Mutations in a minibinder against the methyltransferase RlmB

The target is 23S rRNA (guanosine-2'-O-)-methyltransferase RlmB from unclassified Candidatus Hydrogenedentes.

Target sequence: MRSIESDVVVGRLPALACLRAGKREVYRALVYENAEGIEEVTAALPAERIVRTDRASLDRLANGARHQGVVLEVSPLPLLSLGAWLDKGVPEQCAVLILDGITDPMNFGAVIRSAAAFGAAGVLFQKDRAAPITPAVVKASAGGVEYMDLIQVTNLVRDIQRLKKEGFWVNALDAGGDRLLWQADLRGRVALVIGSEGTGIRRLVREHSDFIVSIPVRKELDSLNASVSAGIALGEWVRQNRGGFSDAVEAPGT

Starting binder sequence: MVIERKMKFLLLDDKGEDMEVEVILKSSPDGKFQIIIDPYDLNKEQAKKVLKKVEKAVEKIKKLLRENGKEKEVKEAEFAYEKFKKMLLR

Predicted structure:
């Protein structure tokens, strides 16, 4: 390969997540000469891929982000088309998170973090209506981007219809829901649509969802942060399905 | 009770060219009901043609469900059809 696209992963915890997940090719690890606490990073790579360097070099590669003595040069974070994601084989019981209008990098990263933590099968977003996957998003995800299938599409509504054909039931989270989240049946293949705090879910996306579900909140407080809404919805999905990570893991007292 | 009905339509687009539209009516074992359409962006005349046929299909499904004592599923099919109709006639 003569023209190599590359990306950087900045910081100890993001680097560890990247190495542990093993989804990206790691071209080099640049480490501070006497950095402590990075032994797991250096042990995960052949010595010829480890470059010991100075702070100035790391500062430059990190472009102002805190590096804690480590930067990885890696292949770009893979973004899947919906077709490619479906071709991998999707479990008969899973949740996919659909983001409509999440453009703040902190919210985007936090949602990805929750999706990864709760074992969602993927996060789907529209290229033109989401933040790009920048180092800020990676950092906010606390390593979640490395464990999550990221599905980039051009038209949410078209791809919602494709998901339905693949057995998915689409639940849009919105304050004006037809039913409460706790009343929604989240078994099987489900899609959970999360919109922005300001504008919510676009009308056409709502119209193509099977159900509009609401999280009950006090009337005086009519919206939740998008990442909080995603966490609650994924938490309810896990509760109904007894562990999105593994059927072998039992919740206490069940 | 699991139901799946596929319907295909050959309609004319705004340029007078053939346009294939597929509608799928599905139920799940747990009683959910779903109506899928592709493509969805129909004009008024196209939407009326599709709705006429889909309404008949949904009514047949509701009758079958009632005959089998599946009252929850009848309500779910009715909800799905009304939502589909509103979406299509937007």
């Amino acid at each position: 390969m003569r023209s190599i696209e590359s990306d950087v992963v900045v910081g100890r915890l993001p680097a560890l997540a990247c190495l542990r997940a093993g989804k990206r090719e790691v071209y080099r690890a640049l480490v501070y000469e006497n950095a402590e606490g990075i032994e797991e990073v250096t042990a995960a790579l052949p010595a010829e891929r480890i470059v010991r360097t100075d702070r100035a070099s790391l500062d430059r590669l990190a472009n102002g982000a805190r590096h804690q003595g480590v930067v990885l040069e890696v292949s770009p974070l893979p973004l899947l088309s919906l077709g490619a994601w479906l071709d991998k084989g999707v479990p008969e019981q899973c949740a996919v998170l659909i983001l409509d209008g999440i453009t703040d990098p902190m919210n985007f990263g936090a949602v990805i973090r929750s999706a990864a933590a709760f074992g969602a099968a993927g996060v789907l977003f529209q290229k033109d209506r989401a933040a790009p996957i920048t180092p800020a998003v990676v950092k906010a995800s606390a390593g979640g981007v490395e464990y999550m299938d990221l599905i980039q599409v051009t038209n949410l509504v078209r791809d919602i219809q494709r998901l339905k054909k693949e057995g998915f039931w689409v639940n849009a989270l919105d304050a004006g829901g037809d039913r409460l989240l706790w009343q929604a049946d989240l078994r099987g293949r489900v899609a959970l649509v999360i919109g922005s705090e300001g504008t919510g879910i676009r009308r056409l996306v709502r119209e193509h969802s099977d159900f509009i579900v609401s999280i009950p909140v006090r009337k005086e407080l009519d919206s939740l942060n998008a990442s909080v809404s995603a966490g609650i919805a994924l938490g309810e999905w896990v509760r109904q399905n007894r562990g999105g990570f593994s059927d072998a893991v039992e919740a206490p007292g069940t | 009770m699991v139901i799946e009905r596929k319907m295909k339509f050959l309609l004319l687009d705004d340029k007078g060219e053939d346009m294939e539209v597929e509608v799928i009516l599905k139920s799940s074992p747990d009683g959910k009901f779903q109506i899928i359409i592709d493509p969805y962006d129909l004009n008024k005349e196209q939407a009326k043609k599709v709705l006429k046929k889909v309404e008949k299909a949904v009514e047949k499904i509701k009758k079958l469900l009632r005959e089998n004592g599946k009252e929850k599923e009848v309500k779910e099919a009715e909800f799905a059809y009304e939502k589909f109709k509103k979406m299509l006639l937007r």

All structures and outcomes here come from computational prediction, and none has been measured.

Variant 1. As far as binding the target goes, mutating isoleucine 24 to leucine and lysine 26 to alanine is predicted to be strongly detrimental. In the parent, here the starting design, both residues lie on the binder's second strand. Ile24 rests against target Lys165, and Lys26 hydrogen-bonds to the backbone of target Lys164. The variant cannot be placed reliably on the target. Alanine has no side-chain donor to keep that hydrogen bond, which is a plausible cause, although leucine's different branching may also contribute. The parent is kept.

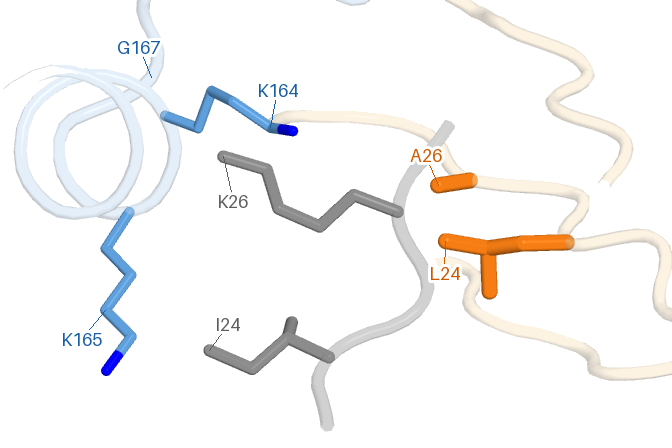
Lysine 26 to alanine and isoleucine 24 to leucine, with old side chains in gray, new ones in orange, and target Lys164, Lys165 and Gly167 in blue. The close-ups each come from a single predicted structure, whose polar contacts are dashed; the description keeps to bonds found in a majority of the models.

Variant 2. Tyrosine 40 to phenylalanine is expected to be roughly neutral for binding, relative to the parent. Tyr40 sits in a binder loop and lies against target Val157, Leu204 and His208. Phe40 keeps Val157 and His208 but loses Leu204. The ring appears to do the useful work, with little owed to the hydroxyl or the Leu204 contact. The mutation is not carried forward.

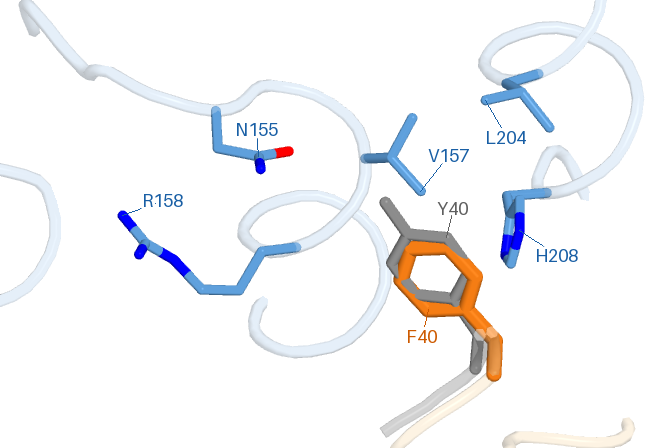
Tyrosine 40 to phenylalanine, with target residues including Val157, Leu204 and His208.

Variant 3. Changing proline 29 to glutamate and aspartate 38 to glutamate yields a much looser binder in the prediction. Binder Pro29 is a loop residue with no lasting target contact, while Asp38, on the third strand, forms a salt bridge with target Lys165. No dependable bound arrangement emerges for the variant. The longer acid may fit that salt bridge poorly, or the loop may need proline's rigidity, but the two effects cannot be separated. Both mutations are dropped.

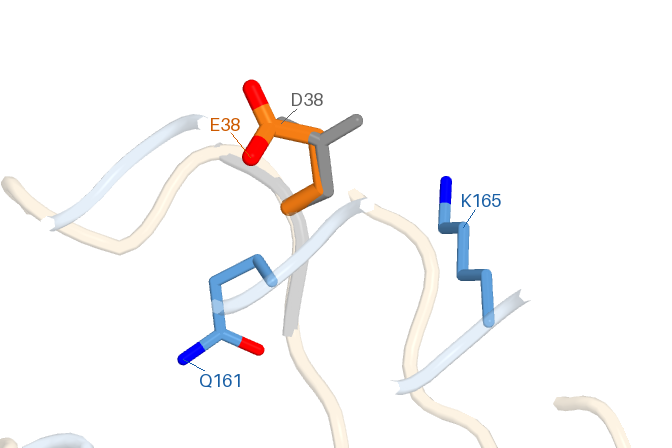
Aspartate 38 to glutamate near target Gln161 and Lys165, with the variant laid onto the parent's pose.

Variant 4. Change: phenylalanine 33 to tyrosine and lysine 83 to glutamate. Predicted verdict: destabilizing for binding. In the parent, Phe33 on the third strand only grazes target Trp169. Lys83, on the binder's second helix, hydrogen-bonds to the backbone of target Arg206 and lies alongside target Asp210. The variant's placement is too uncertain to assign new contacts. Glutamate cannot donate that hydrogen bond and would bring a negative charge toward Asp210, making it the likelier cause, though it is not tested alone. The parent stands.

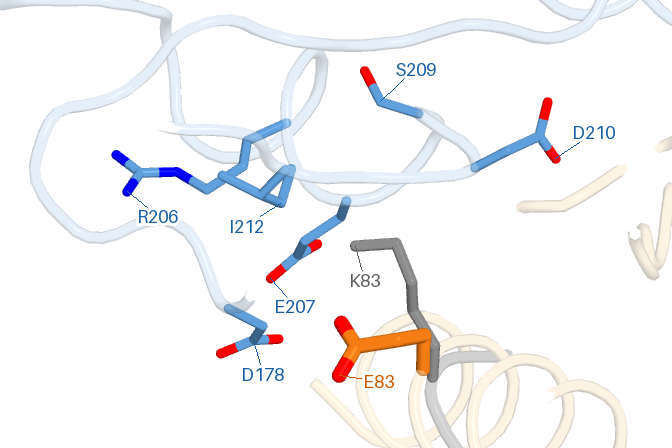
Lysine 83 to glutamate, with target residues including Arg206, Glu207 and Asp210.

Variant 5. According to the prediction, the variant with isoleucine 24 to tryptophan and glutamine 34 to tyrosine binds far worse than the parent. Binder Ile24 contacts target Lys165. Gln34, on the third strand, nestles among target Lys164, Trp169 and Asp210, hydrogen-bonding to Asp210 and to the backbone of target Phe168. The variant finds no convincing position on the target. Tyrosine probably cannot reproduce the amide's hydrogen bonds, and either large ring could crowd the interface. Neither mutation is kept.

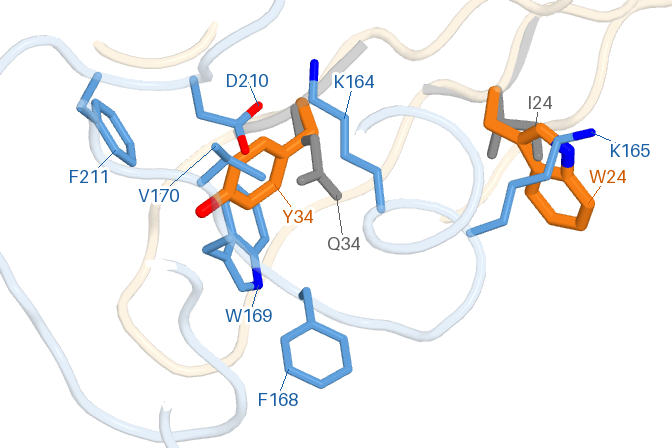
Glutamine 34 to tyrosine and isoleucine 24 to tryptophan, laid onto the parent's pose near target Lys164, Lys165, Phe168, Trp169 and Asp210.

Variant 6. The variant with lysine 26 to glutamate and lysine 32 to tyrosine is built from the parent, and is modelled as by far the weaker binder. Binder Lys26 donates a hydrogen bond to the backbone of target Lys164. Lys32, on the third strand, runs past target Trp169, Asp185 and Phe211 and hydrogen-bonds to the backbones of target Asp185 and Arg187. The variant gives no trustworthy complex. Backbone carbonyls suit positively charged donors, so removing these lysines plausibly explains the loss, in unknown proportions. The parent is unchanged.

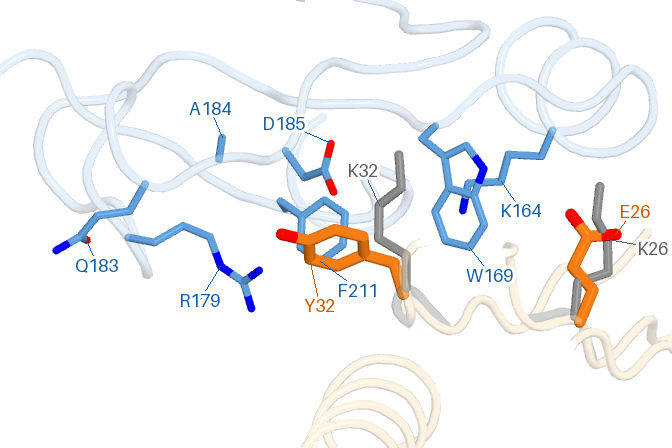
Lysine 32 to tyrosine and lysine 26 to glutamate, laid onto the parent's pose near target Lys164, Trp169, Asp185 and Phe211.

Variant 7. For binding the target, lysine 26 to arginine is predicted to be beneficial. From the second strand, Lys26 reaches the backbone of target Lys164, whereas Arg26 hydrogen-bonds to the backbone of target Lys165 as well. The broad guanidinium group can span neighboring carbonyls, which probably accounts for the gain, even though binder Gln34 no longer rests against Lys164. This variant becomes the parent.

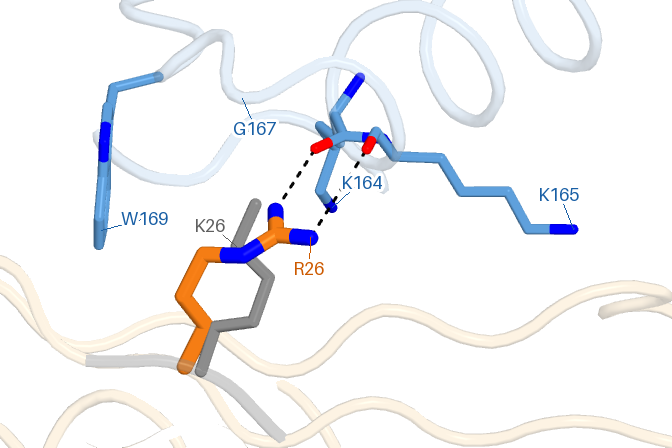
Lysine 26 to arginine, with target Lys164, Lys165, Gly167 and Trp169.

Variant 8. Lysine 32 to histidine is expected, relative to the parent, to be highly detrimental to binding. His32 still contacts target Trp169 and Phe211 from the third strand. It loses lysine's packing with target Asp185 and the hydrogen bonds to the backbones of target Asp185 and Arg187, and binder Asp30 stops leaning on Arg187. Histidine is shorter and mostly uncharged, so the result suggests that this site needs lysine's reach and charged tip, and that contact with the aromatic residues is not enough. Lys32 stays.

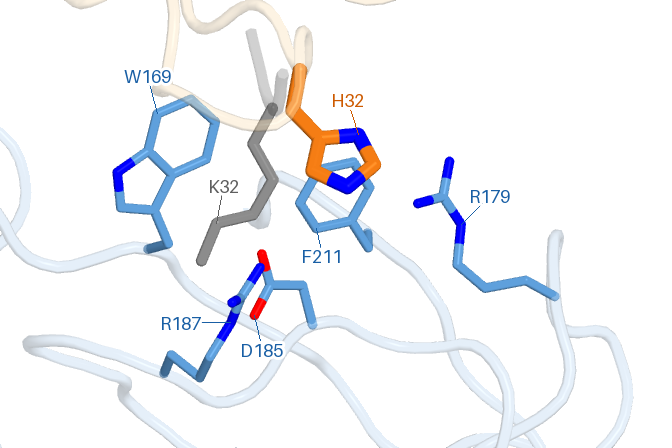
Lysine 32 to histidine, with target residues including Trp169, Asp185, Arg187 and Phe211.

Variant 9. Aspartate 30 to tyrosine and arginine 90 to lysine, applied together, yield a tighter predicted binder. In its binder loop, Asp30 lies against target Arg187 and forms a salt bridge with it, but also sits near the like charge of target Asp185. Tyr30 gives up the salt bridge, stays against Arg187, removes the repulsion and hydrogen-bonds to target Gln93. At the binder's C-terminus, Arg90 has no persistent contact, while Lys90 forms a salt bridge with target Glu207, close to the positive target Arg203. Either mutation could supply the gain. Both join Arg26 in the new parent.

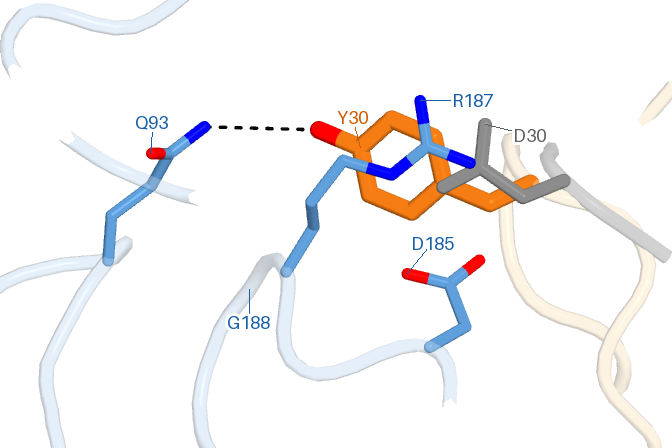
Aspartate 30 to tyrosine, with target Gln93, Asp185, Arg187 and Gly188.

Variant 10. Change: leucine 11 to phenylalanine. Predicted verdict: about neutral for binding. This position is on the binder's first strand, and neither side chain makes sustained contact with the target, which fits the lack of effect. The parent keeps Leu11.

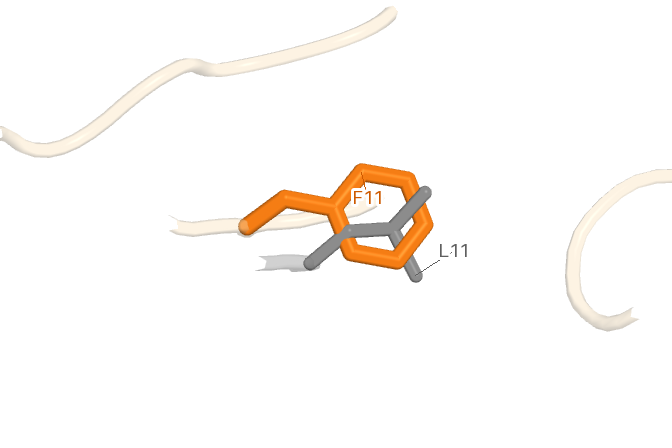
Leucine 11 to phenylalanine, with no target residue close enough to be drawn.

Variant 11. By the prediction, the variant with tyrosine 40 to leucine and lysine 83 to valine binds worse than the parent. In the binder loop, Leu40 keeps tyrosine's contact with target His208 but trades target Val157 for Gln161. On the second helix, Val83 loses lysine's hydrogen bond to the backbone of target Arg206 and its close fit with target Asp210, only brushing that residue and Ser209. Binder Asp38 also loses its packing with target Lys165. As in variant 4, replacing Lys83 accompanies a decline, but here too another mutation may share the cause. Both are discarded.

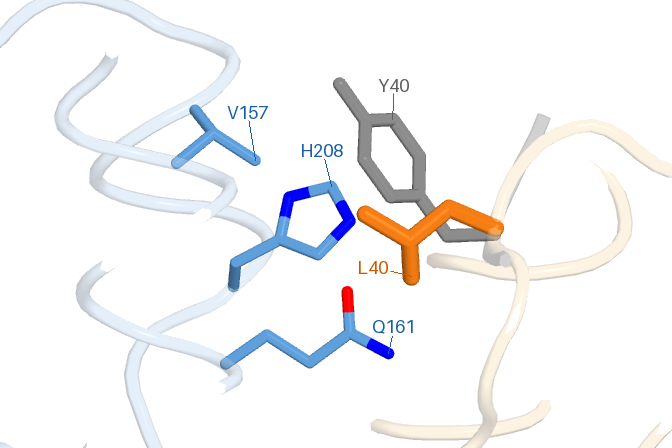
Tyrosine 40 to leucine, with target Val157, Gln161 and His208.

Variant 12. Built from the parent, the phenylalanine 79 to tyrosine variant is modelled as neither clearly stronger nor weaker toward the target. Either ring, on the second helix, sits against target Asp178 and Phe211. Tyr79 adds a hydrogen bond to Asp178, and binder Lys83 gains contact with target Ile212 and a hydrogen bond to the backbone of target Glu207. The contacts do not explain why these additions bring no benefit, though the cost of stripping water from polar groups might offset them. Phe79 is retained.

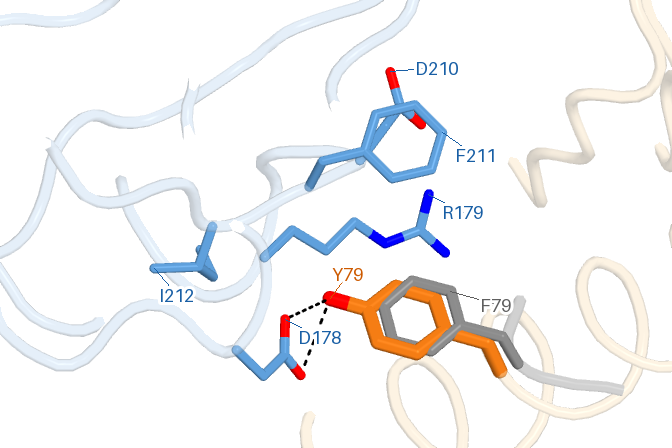
Phenylalanine 79 to tyrosine, with target residues including Asp178, Phe211 and Ile212.

Variant 13. As far as binding goes, isoleucine 37 to methionine with phenylalanine 79 to valine is computed to be strongly detrimental. On the third strand, Ile37 only skims target Gln161, whereas Met37 makes a backbone hydrogen bond to it. Val79 loses the ring's contacts with target Asp178 and Phe211, and binder Lys83 no longer lies against target Asp210. Valine seems too short to reach the target from this helix, although a cost from methionine cannot be excluded. The parent is kept.

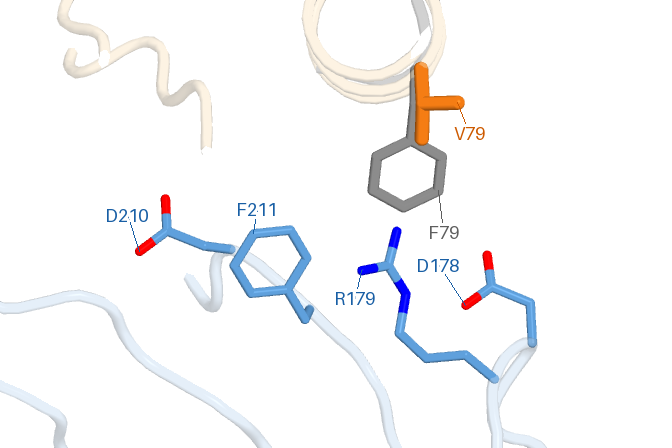
Phenylalanine 79 to valine, with target Asp178, Arg179, Asp210 and Phe211.

Variant 14. Phenylalanine 33 to tryptophan with lysine 90 to glutamate is expected to be about neutral for binding, relative to the parent. On the third strand, Trp33 has the same marginal contact with target Trp169 and Phe211 as Phe33. At the C-terminus, Glu90 removes the like-charge pairing with target Arg203 but replaces the salt bridge to target Glu207 with repulsion. Tolerance of this reversal hints that position 90 matters little and that Tyr30 matters more in variant 9, though no variant isolates either. Neither mutation is adopted.

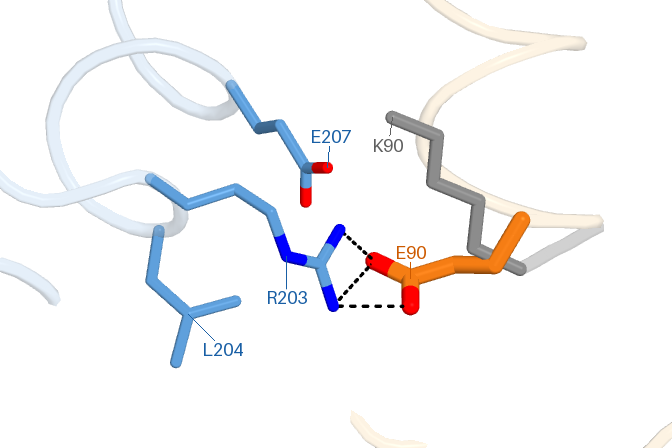
Lysine 90 to glutamate, with target Arg203, Leu204 and Glu207.

The best design overall is variant 9, which carries lysine 26 to arginine, aspartate 30 to tyrosine and arginine 90 to lysine. It is predicted to bind far better than the starting design, and its interface is modelled with confidence.

Final binder sequence: MVIERKMKFLLLDDKGEDMEVEVILRSSPYGKFQIIIDPYDLNKEQAKKVLKKVEKAVEKIKKLLRENGKEKEVKEAEFAYEKFKKMLLK

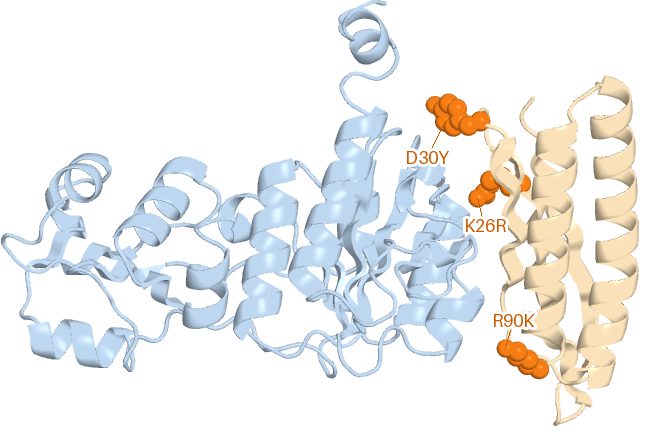
The whole final complex, with the target in pale blue, the binder in pale orange and the side chains that differ from the start as orange spheres.

Against this target, the predictions favor long, positively charged side chains that donate hydrogen bonds to exposed backbone. The evidence is clearest for binder Arg26, at target Lys164 and Lys165, and binder Lys32, at target Asp185 and Arg187. Paired mutations suggest the same for binder Lys83 at target Arg206. They also support keeping the amide of binder Gln34 by target Phe168 and Asp210, and the short acid of binder Asp38 by target Lys165.

Around these polar anchors, the predictions favor aromatic rings on the binder: phenylalanine or tyrosine at 79 against target Asp178 and Phe211, either ring at 40 against target Val157 and His208, and probably tyrosine at 30 in place of an acid near target Asp185. Binder positions 11, 33 and 90 appear more permissive. The predictions disfavor a ring at 32 and, less certainly because the mutations come in pairs, short or acidic side chains at 26 and 83, a small side chain at 79, and added bulk at 24 and 34.